The target was an SRPBCC family protein from Mycobacteroides.

Target sequence: MPFIKRCYPASVDRVWSVFVGLEDPAPDEPGLWSFDATGYEPVVGKKFNLRCLPILGTRFNGNFDCKVIAVEPQKLWVTTLEAEASRGPSARWVQQVAFTDHYGGTILNWNLSGVQTADPHERFLYRFYSGSASQALTDLGNYLERTRPQLWQTAR

Starting minibinder sequence: MARRRRRRRLLRYLENLERVLQEDLDDDDDDDDSFELFIEDFIKDIKEFLKEQMKYSNDPELKAAFRRVLDTLKKIAEKIERKAKR

Computed backbone of the complex, before any changes:
Amino acid sequence: MPFIKRCYPASVDRVWSVFVGLEDPAPDEPGLWSFDATGYEPVVGKKFNLRCLPILGTRFNGNFDCKVIAVEPQKLWVTTLEAEASRGPSARWVQQVAFTDHYGGTILNWNLSGVQTADPHERFLYRFYSGSASQALTDLGNYLERTRPQLWQTAR
Amino acid sequence: MARRRRRRRLLRYLENLERVLQEDLDDDDDDDDSFELFIEDFIKDIKEFLKEQMKYSNDPELKAAFRRVLDTLKKIAEKIERKAKR
């Protein structure tokens, strides 16, 4: 079961707000997803797509059909991910992100469940997707650091 | 700004693909033949992908990332050849 843990020197409220896309869209800042997210809103029941280039030589066409299935502010964010395959069964995963306060900072735990590891195409896909998630979580950390409130800025 | 996002996504895609392929290259105990089943399709599709991307960009960083993916694929093909000759 793929699992990623990150520690951020930022409050849970701030990490949550940036992660779920509650901050104002910055035209030159990354989306937190390596994928192009079409139709996403942090609302239970919302269907959306995650799109990237196909993984050439595999059954993955570059698209996940997704649905938000849990949103607990500052605690839990869960979606389904369903990948279309040109051959064989589709991948049908559950992506969970949990947030925990840790001495004024945040521990973020990301995981996937439902991965069929016996299927070599699904194994390749989950390794690729996990890498994209890792990149996005690193980008989140970099953004949080770049936009860190400072005492002299807030004292103005 | 849309251009900066698209460029970053493509770069991330290539870096991620390189990483996954490099992991397969480094795994000497990979007796699962799953990647070997992909290799010919990968070579064909990567060439088509390169033609398409090079048509619209002369970005040195993107070209370097793409070359690293091709180099990793080449090494995997050589590894498969060496295993077949044992």
């Amino acid at each position: 079961m793929p699992f990623i843990k990150r520690c951020y020197p930022a409050s849970v409220d701030r990490v949550w707000s940036v992660f779920v896309g509650l901050e104002d869209p910055a035209p030159d800042e990354p989306g937190l997803w390596s994928f192009d997210a079409t139709g996403y809103e942090p609302v239970v029941g919302k269907k959306f797509n995650l799109r990237c280039l196909p993984i050439l030589g595999t059954r993955f066409n570059g698209n996940f059909d997704c649905k938000v299935i849990a949103v607990e502010p500052q605690k839990l964010w869960v979606t389904t991910l369903e990948a279309e395959a040109s051959r064989g069964p589709s991948a049908r995963w559950v992506q969970q992100v949990a947030f925990t306060d840790h001495y004024g900072g945040t521990i973020l735990n990301w995981n996937l469940s439902g991965v069929q590891t016996a299927d070599p195409h699904e194994r390749f896909l989950y390794r690729f997707y996990s890498g994209s998630a890792s990149q996005a979580l690193t980008d989140l950390g970099n953004y949080l650091e770049r936009t860190r409130p400072q005492l002299w800025q807030t004292a103005r | 700004m849309a251009r900066r996002r698209r460029r970053r996504r493509l770069l991330r895609y290539l870096e991620n693909l390189e990483r996954v392929l490099q992991e397969d290259l480094d795994d000497d105990d990979d007796d699962d033949d799953s990647f070997e089943l992909f290799i010919e399709d990968f070579i064909k599709d990567i060439k088509e992908f390169l033609k398409e991307q090079m048509k619209y960009s002369n970005d040195p960083e993107l070209k370097a990332a793409f070359r690293r993916v091709l180099d990793t694929l080449k090494k995997i093909a050589e590894k498969i050849e060496r295993k077949a000759k044992r």

All structures and outcomes reported here were predicted by a model, and none was measured experimentally.

## Candidate 1: S34D

S34D, in helix 2 of the binder, left predicted affinity about level with the starting design, which served as the template. Aspartate lay against target P120 as serine had, and its charge found no steady partner. Binder D45 gained a contact with target G57, but the mutation was not kept.

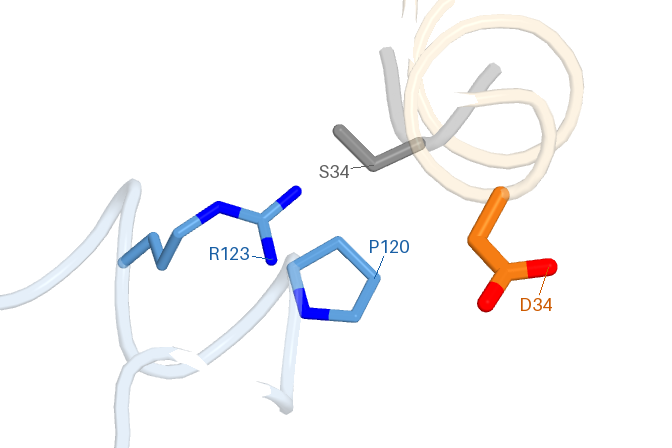
S34D near target P120 and R123, with the old side chain in gray, the new one in orange and target residues in blue. In every panel, a dashed line is a polar contact in that particular model; some don't hold up in repeat predictions, and the text doesn't count them.

## Candidate 2: R12F/Y13F

Predicted binding was weaker with R12F/Y13F in helix 1, and both mutations were discarded. Binder F12 touched target Q135 and D139 but lacked the arginine's salt bridge to D139 and the backbone hydrogen bond to Q135. Binder F13 kept target L53 and F128 and added I55, but had no hydroxyl to bond to the P54 backbone. Either loss of polar bonding could have contributed.

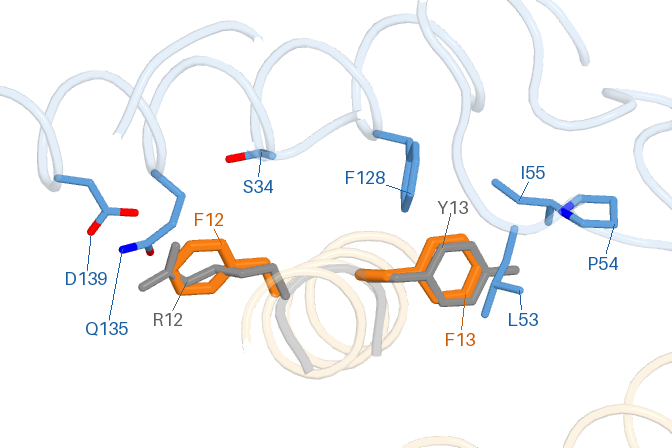
R12F/Y13F with target S34, L53, P54, I55, F128, Q135 and D139.

## Candidate 3: F38A

F38A in helix 2 made little difference to predicted affinity, and the template was retained. The phenylalanine had rested on target H121, whereas alanine made no lasting contact. Binder S34 also lost touch with target P120. The ring therefore appeared dispensable in this template.

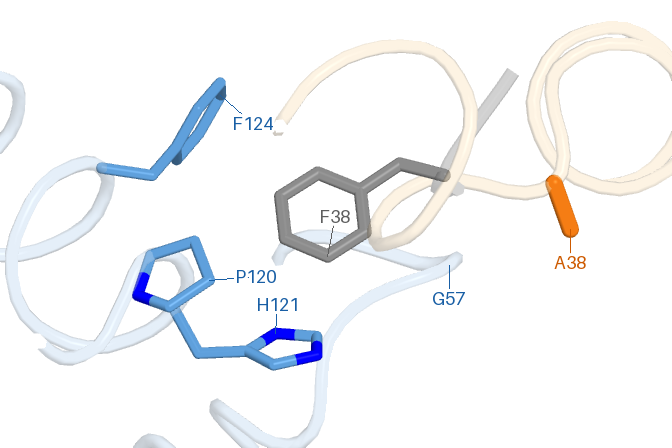
F38A with target G57, P120, H121 and F124.

## Candidate 4: S34W

With S34W, predicted binding stayed about the same, so the mutation was not adopted. Serine had touched only target P120, while tryptophan also reached T58 and F124. Covering more surface here brought no evident benefit.

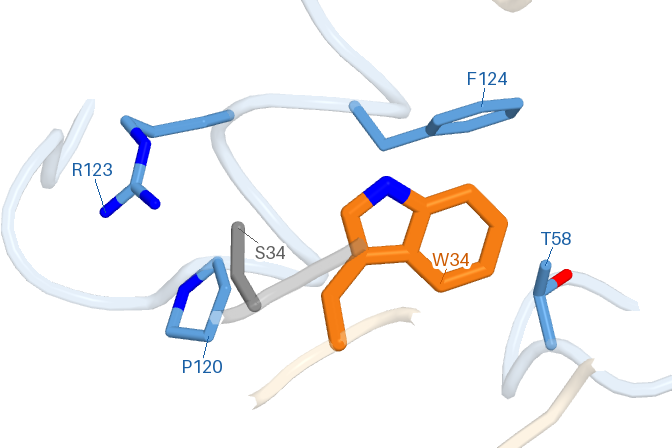
S34W beside target T58, P120, R123 and F124.

## Candidate 5: S34H

S34H gave a predicted affinity similar to the template's and was set aside. Histidine preserved the contact with target P120, and binder F42 and D45 picked up target T58 and G57, respectively. Small, acidic and aromatic side chains had now performed alike at binder position 34, suggesting a permissive site.

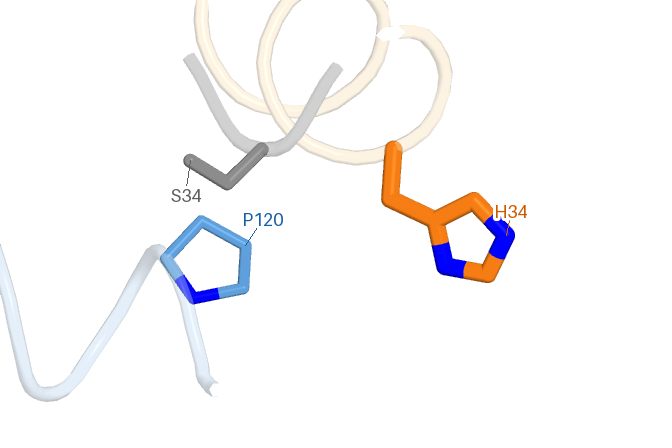
S34H near target P120, with the old binder superimposed on the new pose.

## Candidate 6: M1E

M1E, at the binder's N terminus, had no clear effect on predicted binding and was not kept. Methionine had lain against P27 and D28 in a target loop, but glutamate held no steady contact. This terminal packing apparently contributed little.

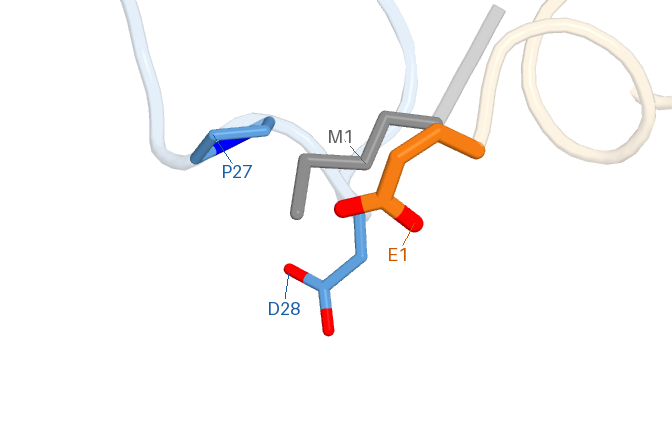
M1E with target P27 and D28.

## Candidate 7: D41A

Predicted affinity was essentially unchanged by D41A in helix 2, and the template stood. Neither aspartate nor alanine engaged the target consistently, which fitted the neutral result. Nearby, target P120 exchanged its contact with binder S34 for one with binder F35.

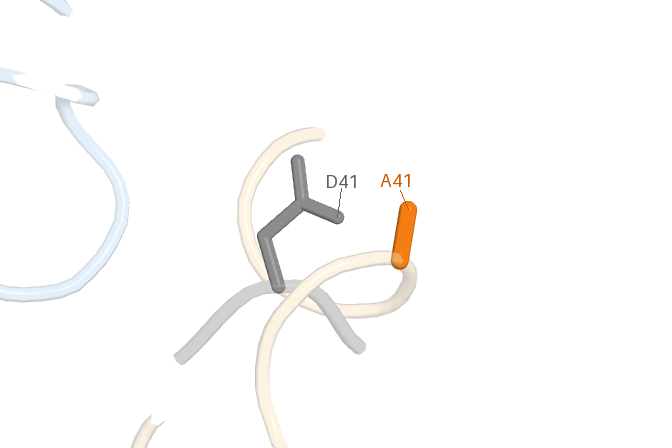
D41A with the old binder superimposed on the new pose and no target residue near enough to draw.

## Candidate 8: F49I

F49I in helix 2 roughly matched the template in predicted binding and was not carried forward. Phenylalanine had spanned L53 and L56 in a hydrophobic target loop, while isoleucine reached only L56. A smaller nonpolar side chain seemed sufficient there.

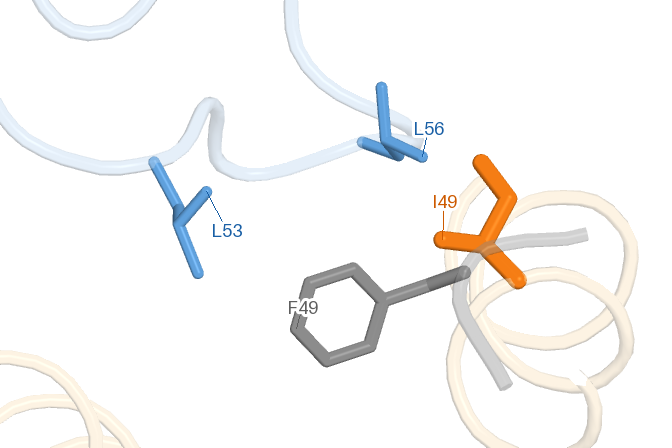
F49I beside target L53 and L56.

## Candidate 9: D24E/F38Y

D24E/F38Y produced no appreciable change in predicted affinity, and neither mutation was kept. In helix 1, binder E24 maintained the salt bridge to target R127 and also touched F124. Binder Y38 added target P120 to the existing H121 contact. Losses elsewhere, including the salt bridge from binder E23 to target R127, may have offset these gains.

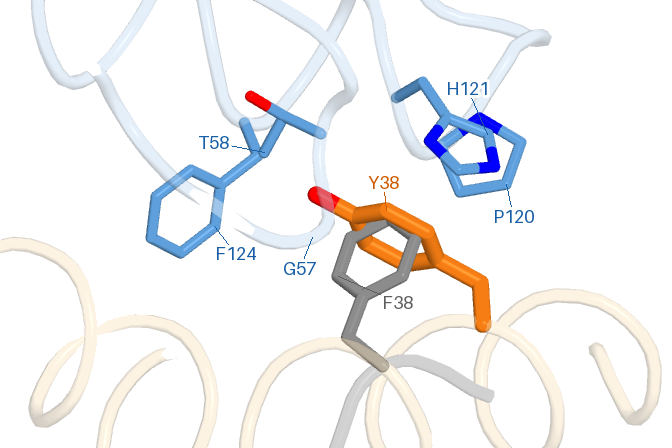
F38Y with target G57, T58, P120, H121 and F124.

## Candidate 10: R5K/F38L

Predicted binding held steady with R5K/F38L, leaving the template in place. In helix 1, binder R5 had hydrogen bonded to the backbone of target A26 and E29, and lysine instead formed a salt bridge with target D24. Binder L38 kept target H121 and added P120. The mutations could have been individually neutral or could have cancelled each other.

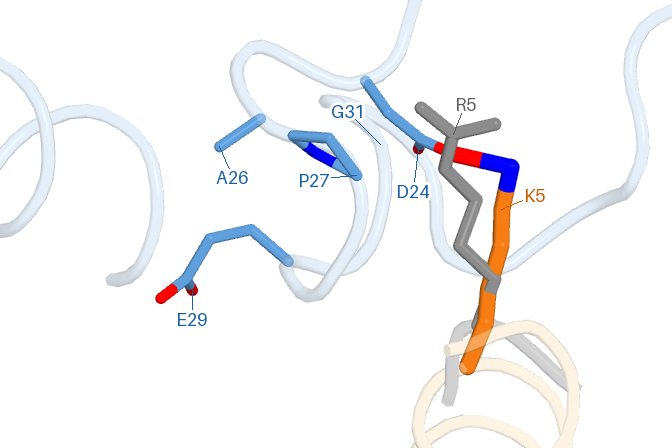
R5K with target D24, A26, P27, E29 and G31.

## Candidate 11: R4N

R4N in helix 1 left predicted affinity much as it was and was not adopted. The short, neutral asparagine gave up the salt bridge to target D28 without replacing it, and some helix 2 contacts were rearranged. As with M1E, holding this target loop seemed to matter little.

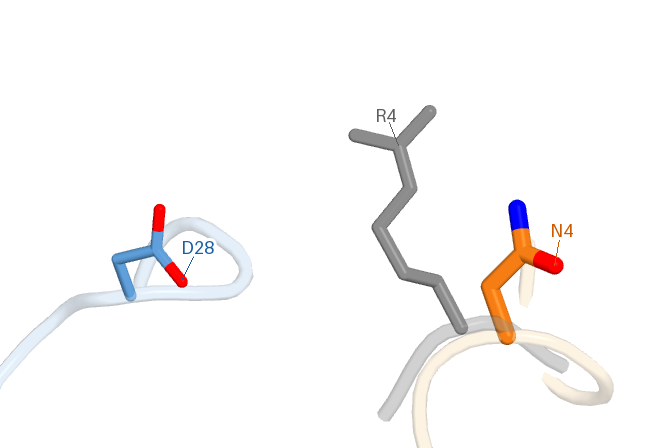
R4N near target D28.

## Candidate 12: L21V

L21V in helix 1 lowered predicted affinity and was rejected. Valine still touched target F124, but target R127 lost its salt bridge with binder E23 and its hydrogen bond to the backbone of binder V20. Valine is shorter than leucine and less favorable in a helix, so it may have seated this segment less well against the target helix.

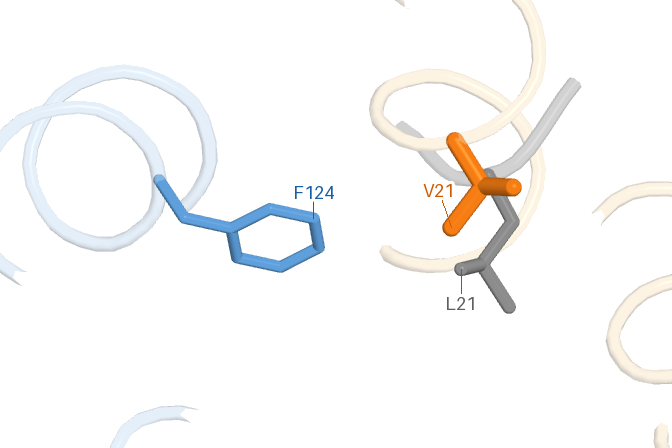
L21V beside target F124.

## Candidate 13: R5N/R9Y

R5N/R9Y in helix 1 gave weaker predicted binding, and the template was retained. Binder N5 lost the hydrogen bonds to the backbone of target A26 and E29. Binder R9 had lain along target S34, F35 and D36, forming a salt bridge with D36, whereas tyrosine only grazed target G31 and S34. The pose also shifted. Loss of the charge pair was a plausible cause, although neither mutation was tested alone.

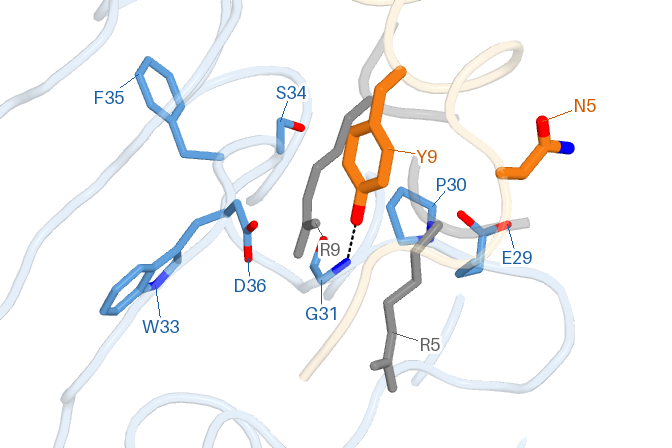
R5N/R9Y with target E29, P30, G31, W33, S34, F35 and D36.

## Candidate 14: E23Q/F42N

Predicted affinity was higher with E23Q/F42N, and this candidate became the template. In helix 1, binder Q23 only brushed target R127, where glutamate had formed a salt bridge. In helix 2, binder N42 gave up the phenylalanine's packing against target I55 and L56.

These local losses did not explain the improvement. Elsewhere, however, binder D27 gained a salt bridge to target R127, binder D32 met target P120, and binder S34 hydrogen bonded to target H121. The binder's acidic loop and helix 2 may have settled more favorably, but neither mutation could be credited separately.

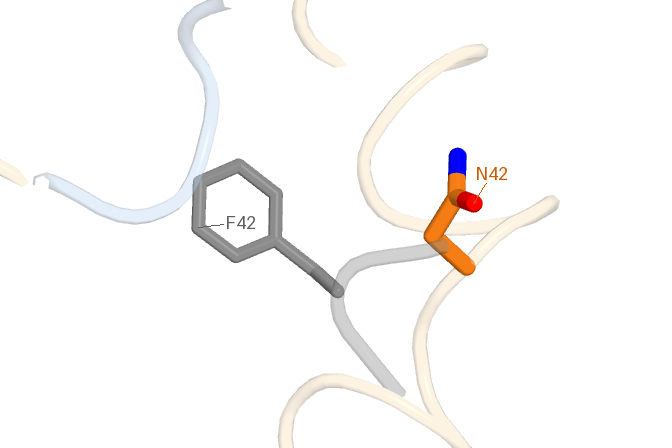
F42N with the old binder overlaid on the new pose and no target residue within drawing distance.

## Candidate 15: F38L

F38L made predicted binding stronger and joined E23Q/F42N in the template. Phenylalanine had contacted target G57 and H121, and leucine kept only G57. Binder N42 now also reached G57, while binder R9 gained a hydrogen bond to the backbone of target F35. The smaller side chain may have let helix 2 fit the target loop more closely. The same mutation had brought no gain alongside R5K in the starting design, so its benefit probably depended on context.

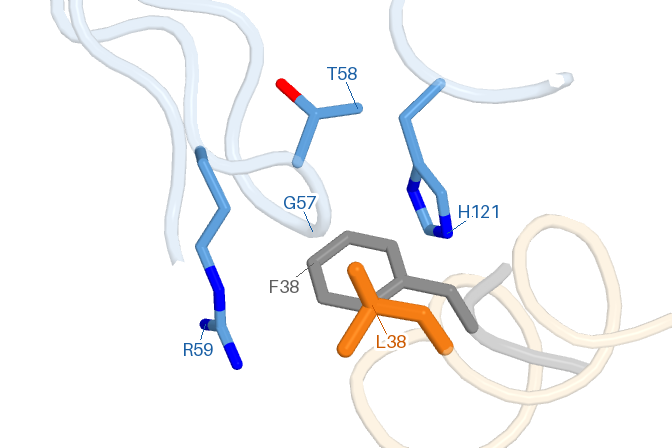
F38L with target G57, T58, R59 and H121.

## Candidate 16: Y13F/D24I

Predicted affinity was far lower for Y13F/D24I, which was discarded. Binder F13 added packing against target C52 and I55 but lost the hydrogen bond to the P54 backbone, and binder N16 lost its bond to target S132. Binder I24 touched target F124, whereas aspartate had only skimmed R127. The added nonpolar contact apparently failed to compensate for the missing hydrogen bonds.

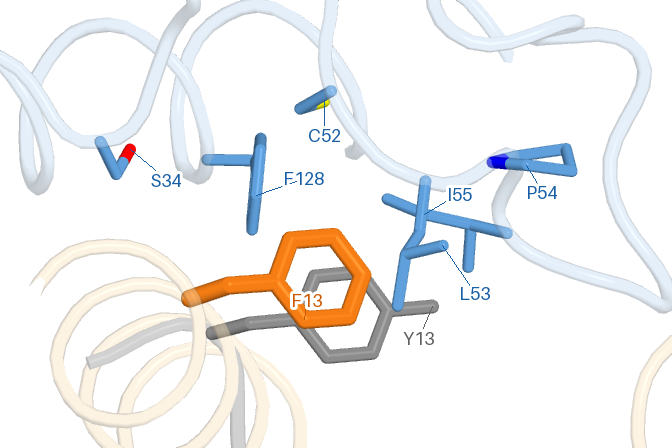
Y13F with target S34, C52, L53, P54, I55 and F128.

## Candidate 17: R12F/I39L

R12F/I39L weakened predicted binding, and the template stayed as it was. Binder F12 lay against target S34, Q135 and D139, but the salt bridge to D139 and the backbone hydrogen bond to Q135 were gone. In helix 2, binder L39 lost the isoleucine's contact with target G57. Both candidates carrying R12F had fared worse, consistent with a preference for positive charge beside target D139, though R12F was never isolated.

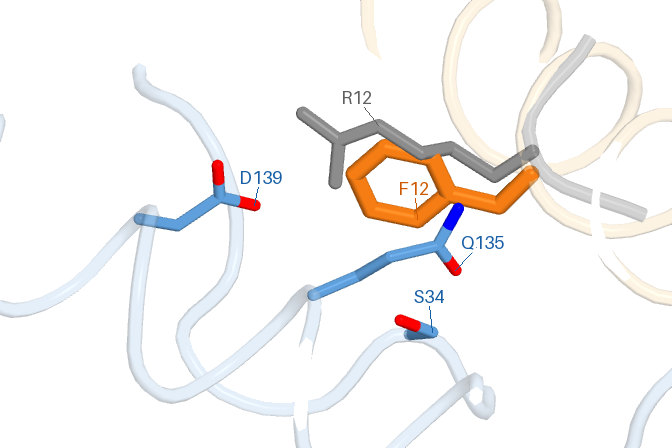
R12F beside target S34, Q135 and D139.

## Candidate 18: Y13F

Y13F alone made predicted binding far weaker and was rejected. The ring kept target L53 and F128 and added C52 and I55, but the hydrogen bond to the P54 backbone disappeared. Binder N16, L17 and D27 also lost interactions with target S132, F124 and R123, respectively. The tyrosine hydroxyl thus appeared to hold the wider interface in position, and its removal could by itself account for the Y13F/D24I result.

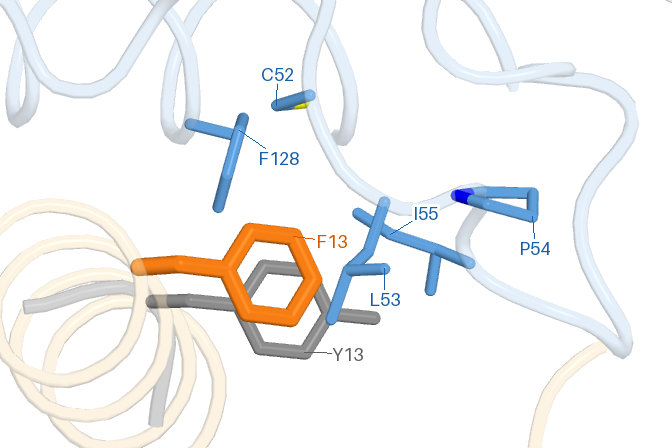
Y13F with target C52, L53, P54, I55 and F128.

## Final design and target preferences

The best design carried E23Q/F38L/F42N. Its predicted affinity was higher than that of the starting design, and its interface was modelled with confidence.

Final sequence: MARRRRRRRLLRYLENLERVLQQDLDDDDDDDDSFELLIEDNIKDIKEFLKEQMKYSNDPELKAAFRRVLDTLKKIAEKIERKAKR

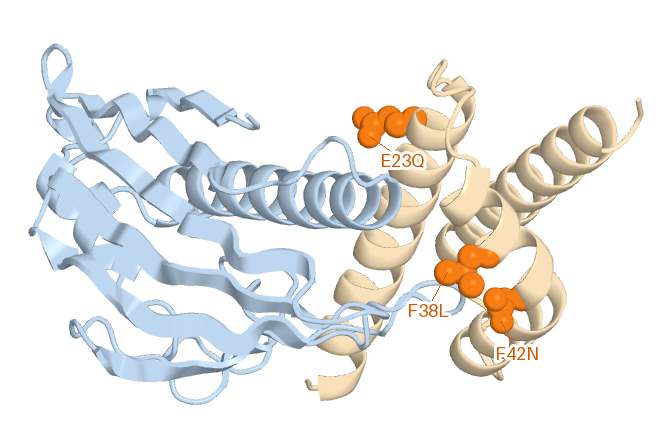
The final complex, with the target in pale blue, the binder in pale orange and the side chains changed by E23Q/F38L/F42N as orange spheres.

The predictions favored a binder anchored through helix 1. The clearest preference was for tyrosine at binder position 13, with its ring against target L53 and F128 and its hydroxyl bonded to the P54 backbone. At binder position 21, leucine was preferred to valine against target F124. Arginines at binder positions 9 and 12 complemented target D36 and D139, although the evidence for them came from paired mutations. Binder N16 hydrogen bonded to target F128 and S132, and nonpolar binder L17 and V20 covered target F124, but these positions were not varied.

In helix 2, the predictions favored leucine at binder position 38 and asparagine at 42 over phenylalanines beside target G57, in combination with Q23 in helix 1. In that arrangement, the acidic binder loop residue D27 paired with target R123 and R127. Binder positions 1, 4, 34, 41 and 49 tolerated the mutations tried in the starting design without improving it. The predictions argued against removing the binder's Y13 hydroxyl, shortening L21 to valine, or trading R9 and R12 for aromatic rings, even where a replacement touched more of the target.